User: An arginine juts from a helix of my target, a ribbon-helix-helix domain-containing protein from Alphaproteobacteria, toward a nanobody's CDR2.
Target: MSVKRSISLAGHRTSIALEPEFWDAVERLASVRGKSLAGFITEIDQSRGARNLASSVRVAVLKAITSGEGGA
Starting nanobody: QVQLVETGGGLVQAGGSLRLSCVASGGTSSIVATGWFRQAPGKERDFVAGIDVLGIFIYYQDSVKGRFTISRDNAKNTVYLQMNSLKPEDTAVYYCKAQLRTPYVTGNDPSVWGRGTLVTVSS

Predicted starting complex, target first:
Amino acid sequence: MSVKRSISLAGHRTSIALEPEFWDAVERLASVRGKSLAGFITEIDQSRGARNLASSVRVAVLKAITSGEGGA
Amino acid sequence: QVQLVETGGGLVQAGGSLRLSCVASGGTSSIVATGWFRQAPGKERDFVAGIDVLGIFIYYQDSVKGRFTISRDNAKNTVYLQMNSLKPEDTAVYYCKAQLRTPYVTGNDPSVWGRGTLVTVSS
Repeated sequence: MSVKRSISLAGHRTSIALEPEFWDAVERLASVRGKSLAGFITEIDQSRGARNLASSVRVAVLKAITSGEGGA
Repeated sequence: QVQLVETGGGLVQAGGSLRLSCVASGGTSSIVATGWFRQAPGKERDFVAGIDVLGIFIYYQDSVKGRFTISRDNAKNTVYLQMNSLKPEDTAVYYCKAQLRTPYVTGNDPSVWGRGTLVTVSS
């Protein structure tokens, strides 16, 4: 079950749908890096190339969990 | 509302150690992550380390990795910063920051800051 949220990324509004568990995790991940949620997602958006944004966010969370450190 | 109080600052010689504590009170169930920042005279406030409420995500600024350890004790609503191998360049006011849960995604997630604790490392 995905929850859609609207986020301003580099001056453009984008809708992202993530499962509640992923919204919670990405919020915590951004926070431990000292970044806003929008700022952290913007970094992912800028580095993802042509890949789907929601998928890129989920992968960033997965990588952070498997490495044991907060990362984007 | 959430309030943060830092303790443990002081004067220490280079190579020494200090342990900072950040005690949270108030609506602490809203806290999702806590971090340490520091500000040296004439410089910007810099991120040092962060830990999430579950203790799963931990991040250190490169300049302190291997010397500083962040940890939490949820029973005491306290986050610690163990600072080892201290150097004169670690001299700063250290601030605790708590990131609060928000029901909406915005560019301005709510957070609270402590008043700071001074750490002075003499050569």
How do they meet?

Reply: Every structure and effect here is computed, resting on a model's assessment of the interface rather than on measurement. Numbering is sequential along each chain, not an antibody scheme. That arginine, target Arg28, forms a salt bridge with binder Asp52 and lies against binder Leu54 and Phe57. CDR3 reaches target Ile7 and Leu37. Each round mutates the best design so far, the parent.

User: Can Pro103Gln, in CDR3, out-bind the starting design?

Reply: Yes, it is predicted to, and it becomes the parent. The proline has no stable contact, and the glutamine only grazes target Arg5, but binder Val105 now meets target Trp23. Removing proline's constraint may let the loop settle better.

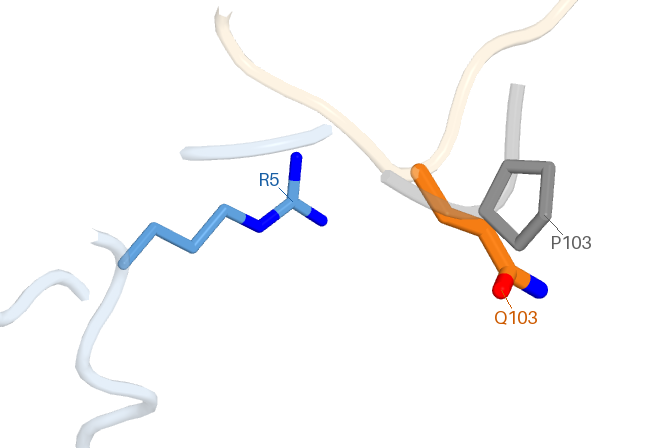
Pro103Gln near target Arg5, with the old side chain gray, the new one orange and target residues blue. Throughout, dashed lines are the polar contacts of just the one model drawn; only those that persist from model to model count as bonds in the text.

User: Do Ala33Tyr, Ile51Met, Tyr59Asp and Gly107Leu leave affinity intact?

Reply: No, predicted affinity drops sharply. In the parent, Ala33 rests on target Ser31 and Tyr59 on target Val32 and Arg33, while the other two make glancing contacts. The variant has no reliable pose, so no single cause emerges.

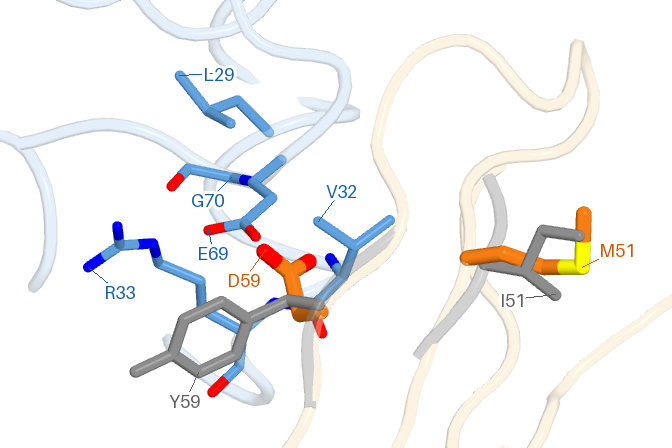
Tyr59Asp and Ile51Met, overlaid on the earlier pose, near target Val32, Arg33 and Glu69.

User: Is binding enhanced by Val32Asp, Leu100Thr, Arg101Lys and Val105Tyr?

Reply: No, modelled binding is diminished. Binder Asp32 puts negative charge beside target Glu27, and Lys101 loses the arginine's salt bridge to target Asp24. Tyr105 keeps target Arg5 and Ile7 but gives up Trp23, Leu37 and Ala38, a pocket that may suit the compact valine better. Any of these could contribute.

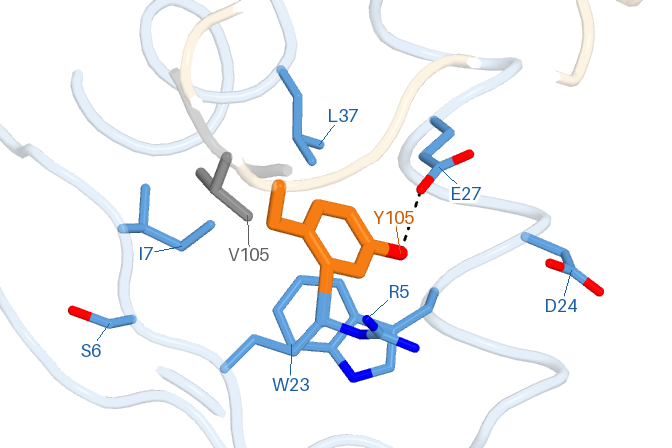
Val105Tyr among target Arg5, Ile7, Trp23 and Leu37.

User: Are Ala33Tyr and Thr106Val harmful or helpful to the complex?

Reply: Very harmful, by prediction, leaving no dependable pose. Binder Thr106 only brushes target Ser36 and Ala38 in the parent. Both variants with Tyr33 fare badly, hinting at little room against target Ser31, though that mutation is never isolated.

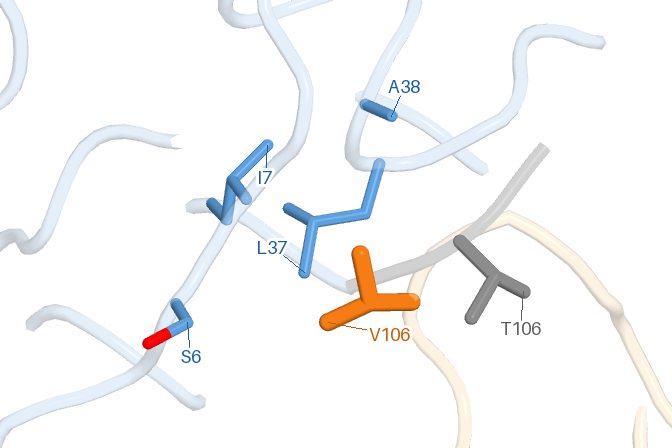
Thr106Val near target Ile7, Leu37 and Ala38.

User: Is it correct to say that Arg101Asn outperforms the parent?

Reply: No, it is predicted to underperform by a wide margin. Short, neutral asparagine cannot replace the salt bridge to target Asp24. Binder Thr102 and Tyr104 gain contacts, but Val105 leaves target Arg5, Ile7 and Trp23, suggesting that the bridge also positions CDR3.

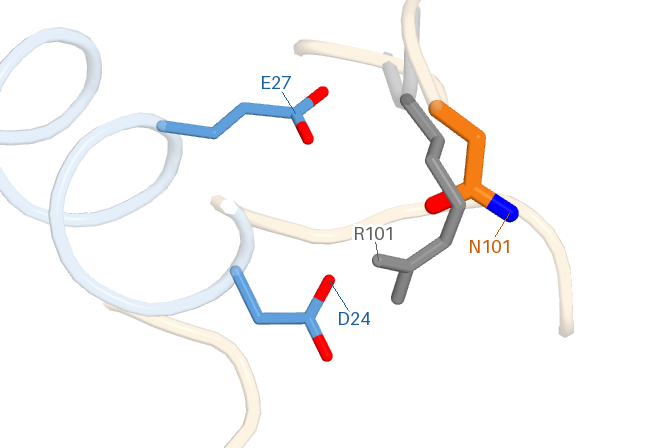
Arg101Asn with target Asp24 and Glu27.

User: Could Val32Trp, Ala33Val, Ile58Ala and Tyr59Gln boost binding?

Reply: No, they are expected to reduce it. The larger CDR1 side chains add contact with target Arg28 and Val32, and Gln59 keeps the tyrosine's partners. However, the pose shifts, position 58 loses its backbone hydrogen bond to target Gly70, and framework Phe47 leaves the target.

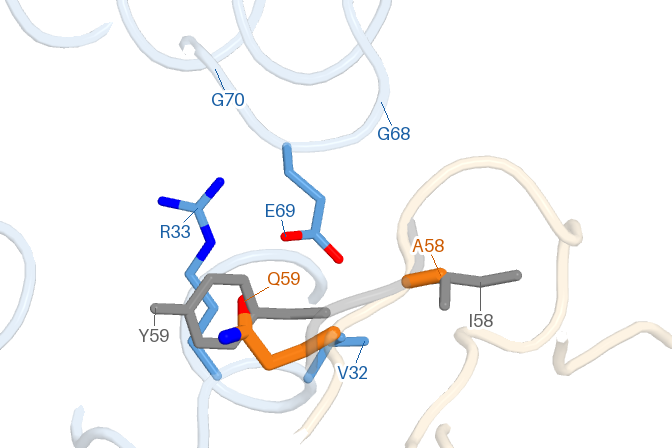
Tyr59Gln and Ile58Ala near target Val32, Arg33 and Gly70.

User: Can Phe57Gln out-bind the parent?

Reply: No, it falls far short in the prediction. This CDR2 phenylalanine sits between helices, against target Ala25, Arg28, Leu29, Val32, Ala64 and Ile65. Glutamine keeps only Val32, and binder Arg101 loses its salt bridge too. A polar amide probably suits this largely hydrophobic groove poorly.

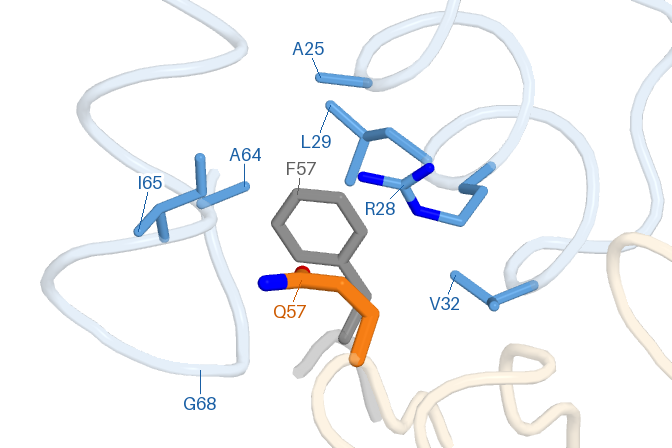
Phe57Gln among target Arg28, Leu29, Val32, Ala64 and Ile65.

User: Does Arg101Asn with Thr106Tyr leave affinity intact?

Reply: No, computed affinity drops. Again the bridge to target Asp24 goes, and binder Val105 leaves target Arg5, Ile7 and Trp23. Tyr106 finds no lasting partner, so the contacts don't explain why the loss is milder than with Arg101Asn alone.

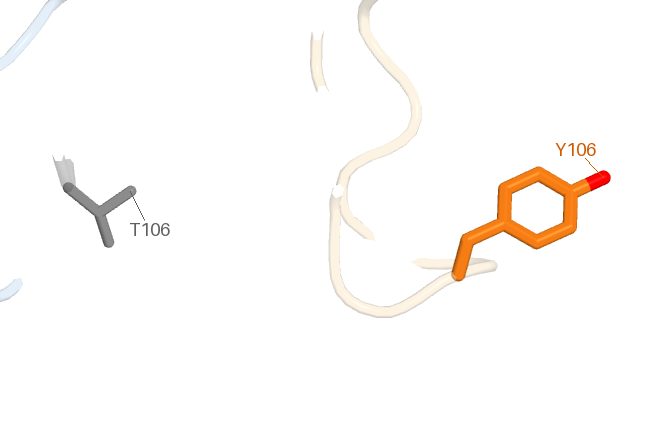
Thr106Tyr, with the old binder overlaid on the new pose and no target residue close enough to draw.

User: Is binding enhanced by Val32Met and Ala33Ile?

Reply: No, predicted binding is greatly diminished, and the complex cannot be placed with confidence. The parent's small CDR1 residues lie against target Glu27 and Ser31, so extra bulk may crowd that helix.

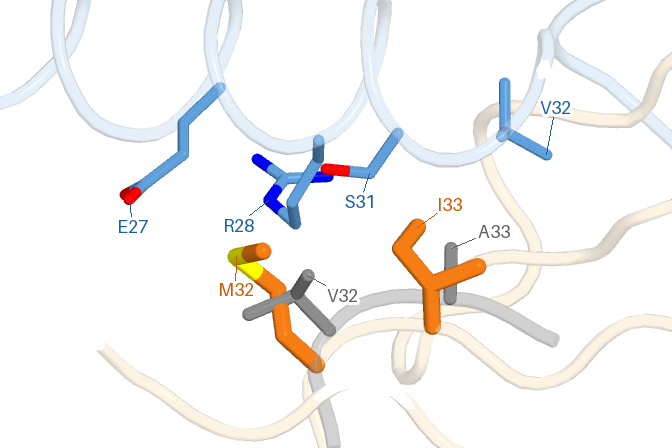
Ala33Ile and Val32Met near target Glu27, Arg28 and Ser31.

User: Are Val53Arg and Tyr59Arg harmful or helpful?

Reply: Helpful, in the model, and this becomes the parent. Where valine hardly reaches target Arg28, Arg53 lies along it and bridges to target Asp24, despite the neighboring positive charge. Arg59 hydrogen-bonds to the backbone of target Val32 and Arg33, plausibly capping the helix end, while binder Phe47 loses contact. Either arginine could supply the gain.

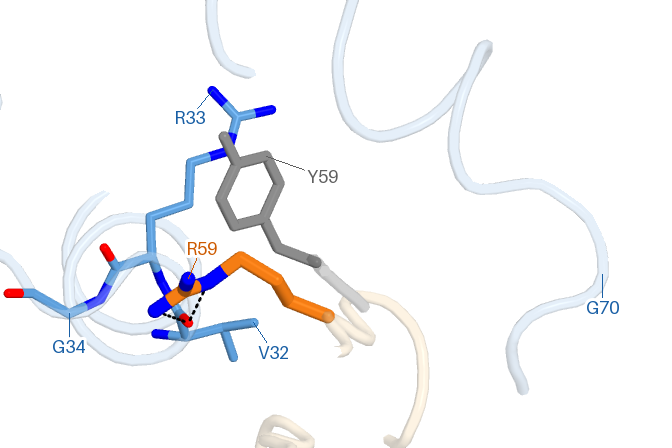
Tyr59Arg beside target Val32, Arg33 and Gly34.

User: Would you say that Ile56Ser with Arg59Lys outperforms this parent?

Reply: No, it is predicted to underperform badly. Lysine keeps the charge but loses the hydrogen bonds to target Val32 and Arg33, perhaps because they need arginine's broad guanidinium group. Ser56 also gives up light contact with target Ile65 and Gly68, so the blame may be shared.

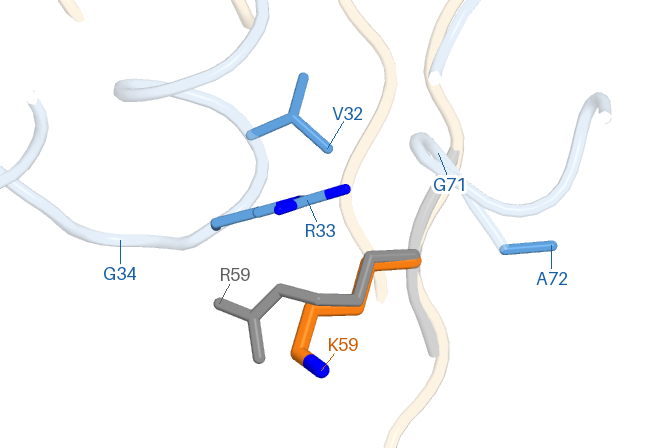
Arg59Lys near target Val32, Arg33 and Gly71.

User: Could Gln99Ser and Gly107Gln boost binding?

Reply: No, expected binding stays about level, and the parent stays. Gln107 hydrogen-bonds to target Ser36 and rests on Ala38, whose backbone now pairs with binder Thr106. But Ser99 loosens contact with target Ser31, and binder Arg59 loses its bond to target Val32. Gains and losses may cancel.

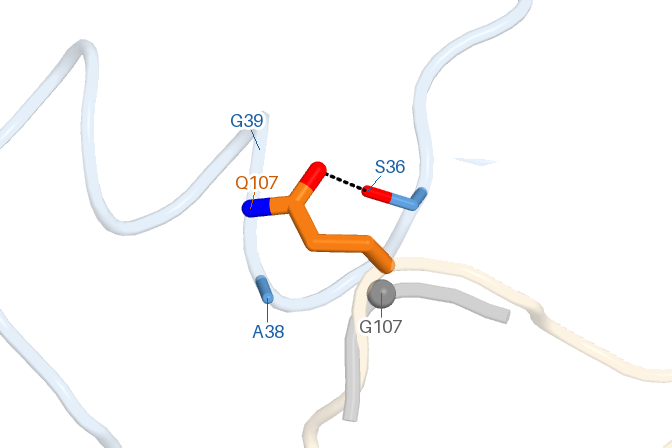
Gly107Gln beside target Ser36, Ala38 and Gly39.

User: Can Leu54Phe with Phe57Leu out-bind the parent?

Reply: No, it is predicted to fall short. Phe54 still lies on target Arg28, and Leu57 keeps the same groove partners. Binder Arg59 loses its bond to target Val32, and binder Val105 gains target Trp23, but the contacts offer no clear explanation.

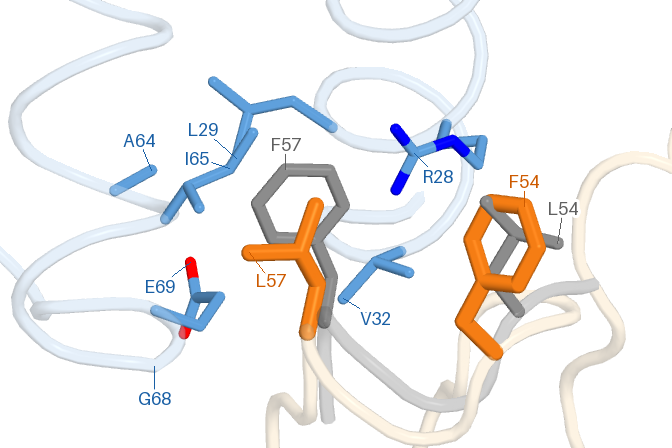
Phe57Leu and Leu54Phe near target Arg28, Leu29, Val32 and Ile65.

User: Do Phe57Ala, Val105Ile, Gly107Tyr and Asp109Gln leave affinity intact?

Reply: No, modelled affinity plunges, with no trustworthy pose. Alanine probably leaves the groove underfilled. The other mutations alter CDR3 where Val105 meets target Ile7 and Asp109 bonds to the backbone of target Leu37, so the causes cannot be separated.

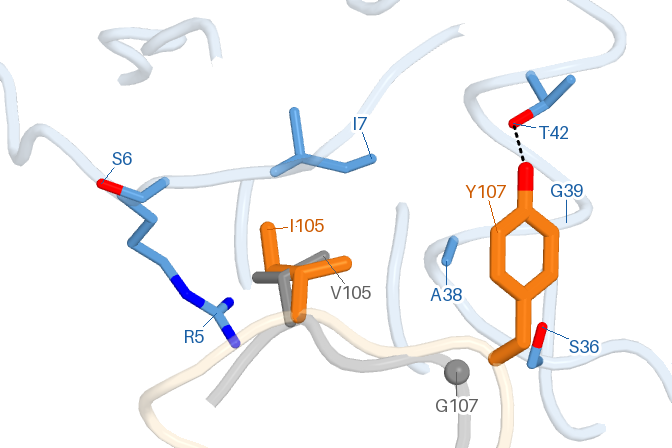
Val105Ile and Gly107Tyr near target Ile7, Ser36 and Ala38.

User: Is binding enhanced by Arg53Ser and Arg59Tyr?

Reply: No, it is predicted to be diminished. Ser53 cannot bridge to target Asp24, and Tyr59 touches target Val32 and Arg33 without the backbone hydrogen bonds. Binder Phe47 regains its contacts, apparently without making up for the arginines.

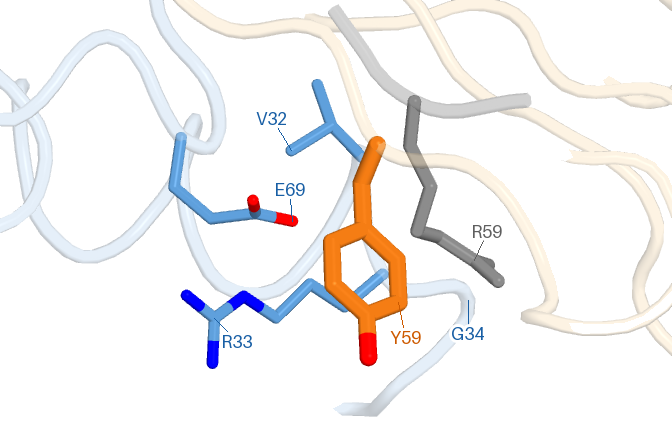
Arg59Tyr beside target Val32, Arg33 and Gly34.

User: Are Gly50Ala, Leu54Phe, Phe57Leu and Gly107Gln harmful or helpful together?

Reply: Helpful, as computed, and this becomes the parent. Ala50's methyl group firms up a faint contact with target Val32. Phe54 stays on target Arg28, and Leu57 occupies the groove and also reaches target Gly70. Gln107 again engages target Ser36 and Ala38. Since the mutations at 54 and 57 lose ground by themselves, Ala50, Gln107 or both seem to tip the balance.

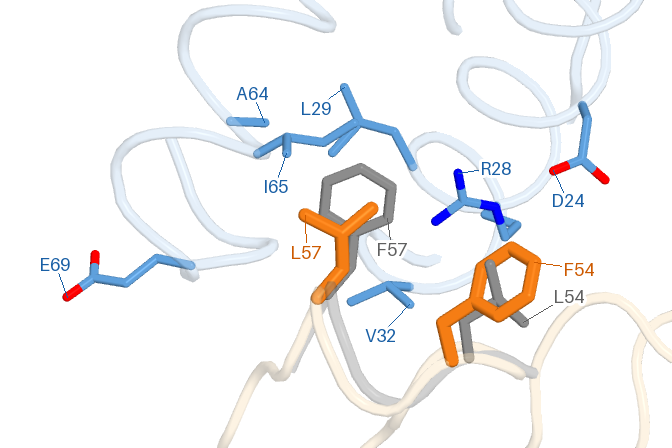
Phe57Leu and Leu54Phe with target Arg28, Leu29, Val32 and Ala64.

User: Is it fair to say that Leu57Thr with Thr102Ile outperforms this parent?

Reply: No, it does far worse in the prediction, with no convincing pose. Threonine is small and polar for the groove. In the parent, binder Thr102 also makes hydrogen bonds involving backbone with target Arg5 and Glu27, which isoleucine might disturb.

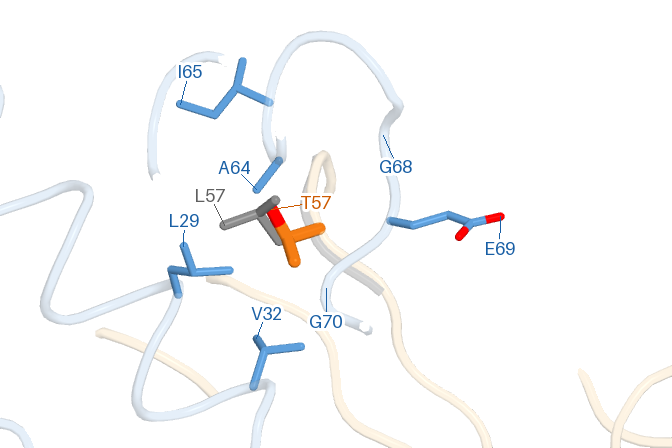
Leu57Thr, overlaid on the earlier pose, near target Leu29, Val32 and Ile65.

User: Could Tyr104Lys boost binding?

Reply: No, predicted binding stays about level, and the parent is kept. Either side chain only skims target Arg5 and Leu37, so this CDR3 position probably contributes little directly.

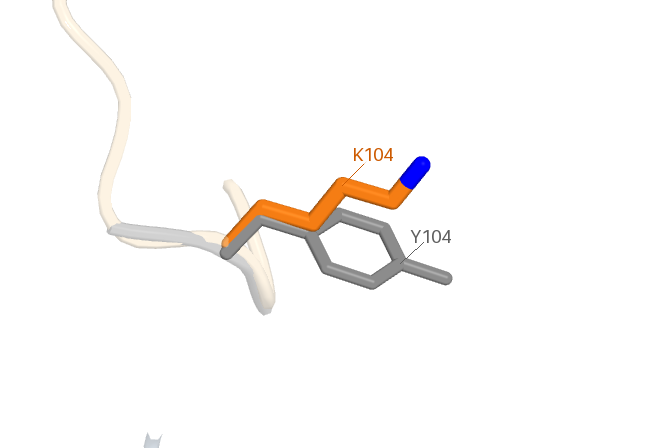
Tyr104Lys, with no target residue close enough to draw.

User: Can Asp52Met out-bind the parent?

Reply: No, it is predicted to fall far short, and no credible pose remains. Methionine cannot form the salt bridge to target Arg28. With binder Arg53 also close to that arginine, the aspartate may be needed to balance the charge.

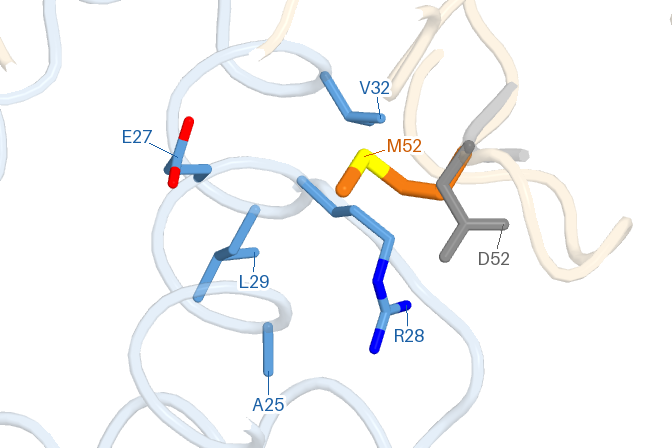
Asp52Met, overlaid on the earlier pose, near target Glu27, Arg28 and Val32.

User: Which design comes out best overall?

Reply: The one carrying Gly50Ala, Val53Arg, Leu54Phe, Phe57Leu, Tyr59Arg, Pro103Gln and Gly107Gln. It is predicted to bind far better than the start, with a confidently modelled interface.
Final nanobody: QVQLVETGGGLVQAGGSLRLSCVASGGTSSIVATGWFRQAPGKERDFVAAIDRFGILIRYQDSVKGRFTISRDNAKNTVYLQMNSLKPEDTAVYYCKAQLRTQYVTQNDPSVWGRGTLVTVSS

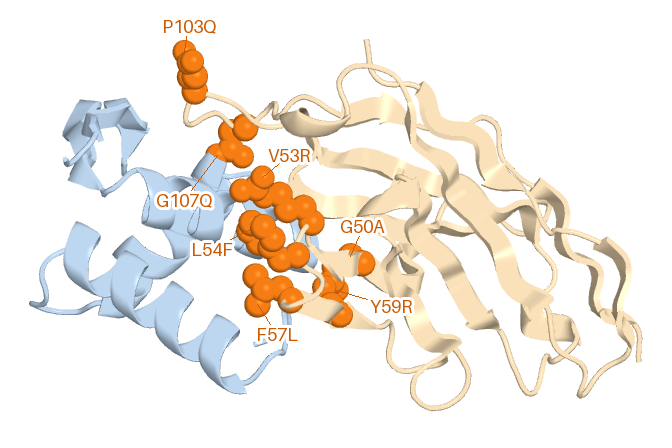
The whole final complex, with the target pale blue, the binder pale orange and side chains that differ from the start as orange spheres.

User: What does this target want from a binder?

Reply: The predictions favor complementary charges along the helix bearing Arg28: binder Asp52 against that arginine, and binder Arg101 against target Asp24. They also favor arginines at binder 53 and 59, supported as a pair, which reach target Asp24 and the backbone of target Val32 and Arg33.

Binder 57 needs a sizeable hydrophobic side chain for the groove around target Leu29, Val32, Ala64 and Ile65: phenylalanine, or leucine in the right company. Compact Val105 suits the patch of target Ile7, Trp23 and Leu37, with glutamine preferred over proline at binder 103. Binder Ala50 and Gln107 add contacts, though neither is tested alone.

The predictions argue against removing the charge at binder 52 or 101, or putting a small or polar residue at 57. Bulk at binder 33, and lysine in place of arginine at 59 or 101, also look unfavorable, although that evidence comes only from combined mutations.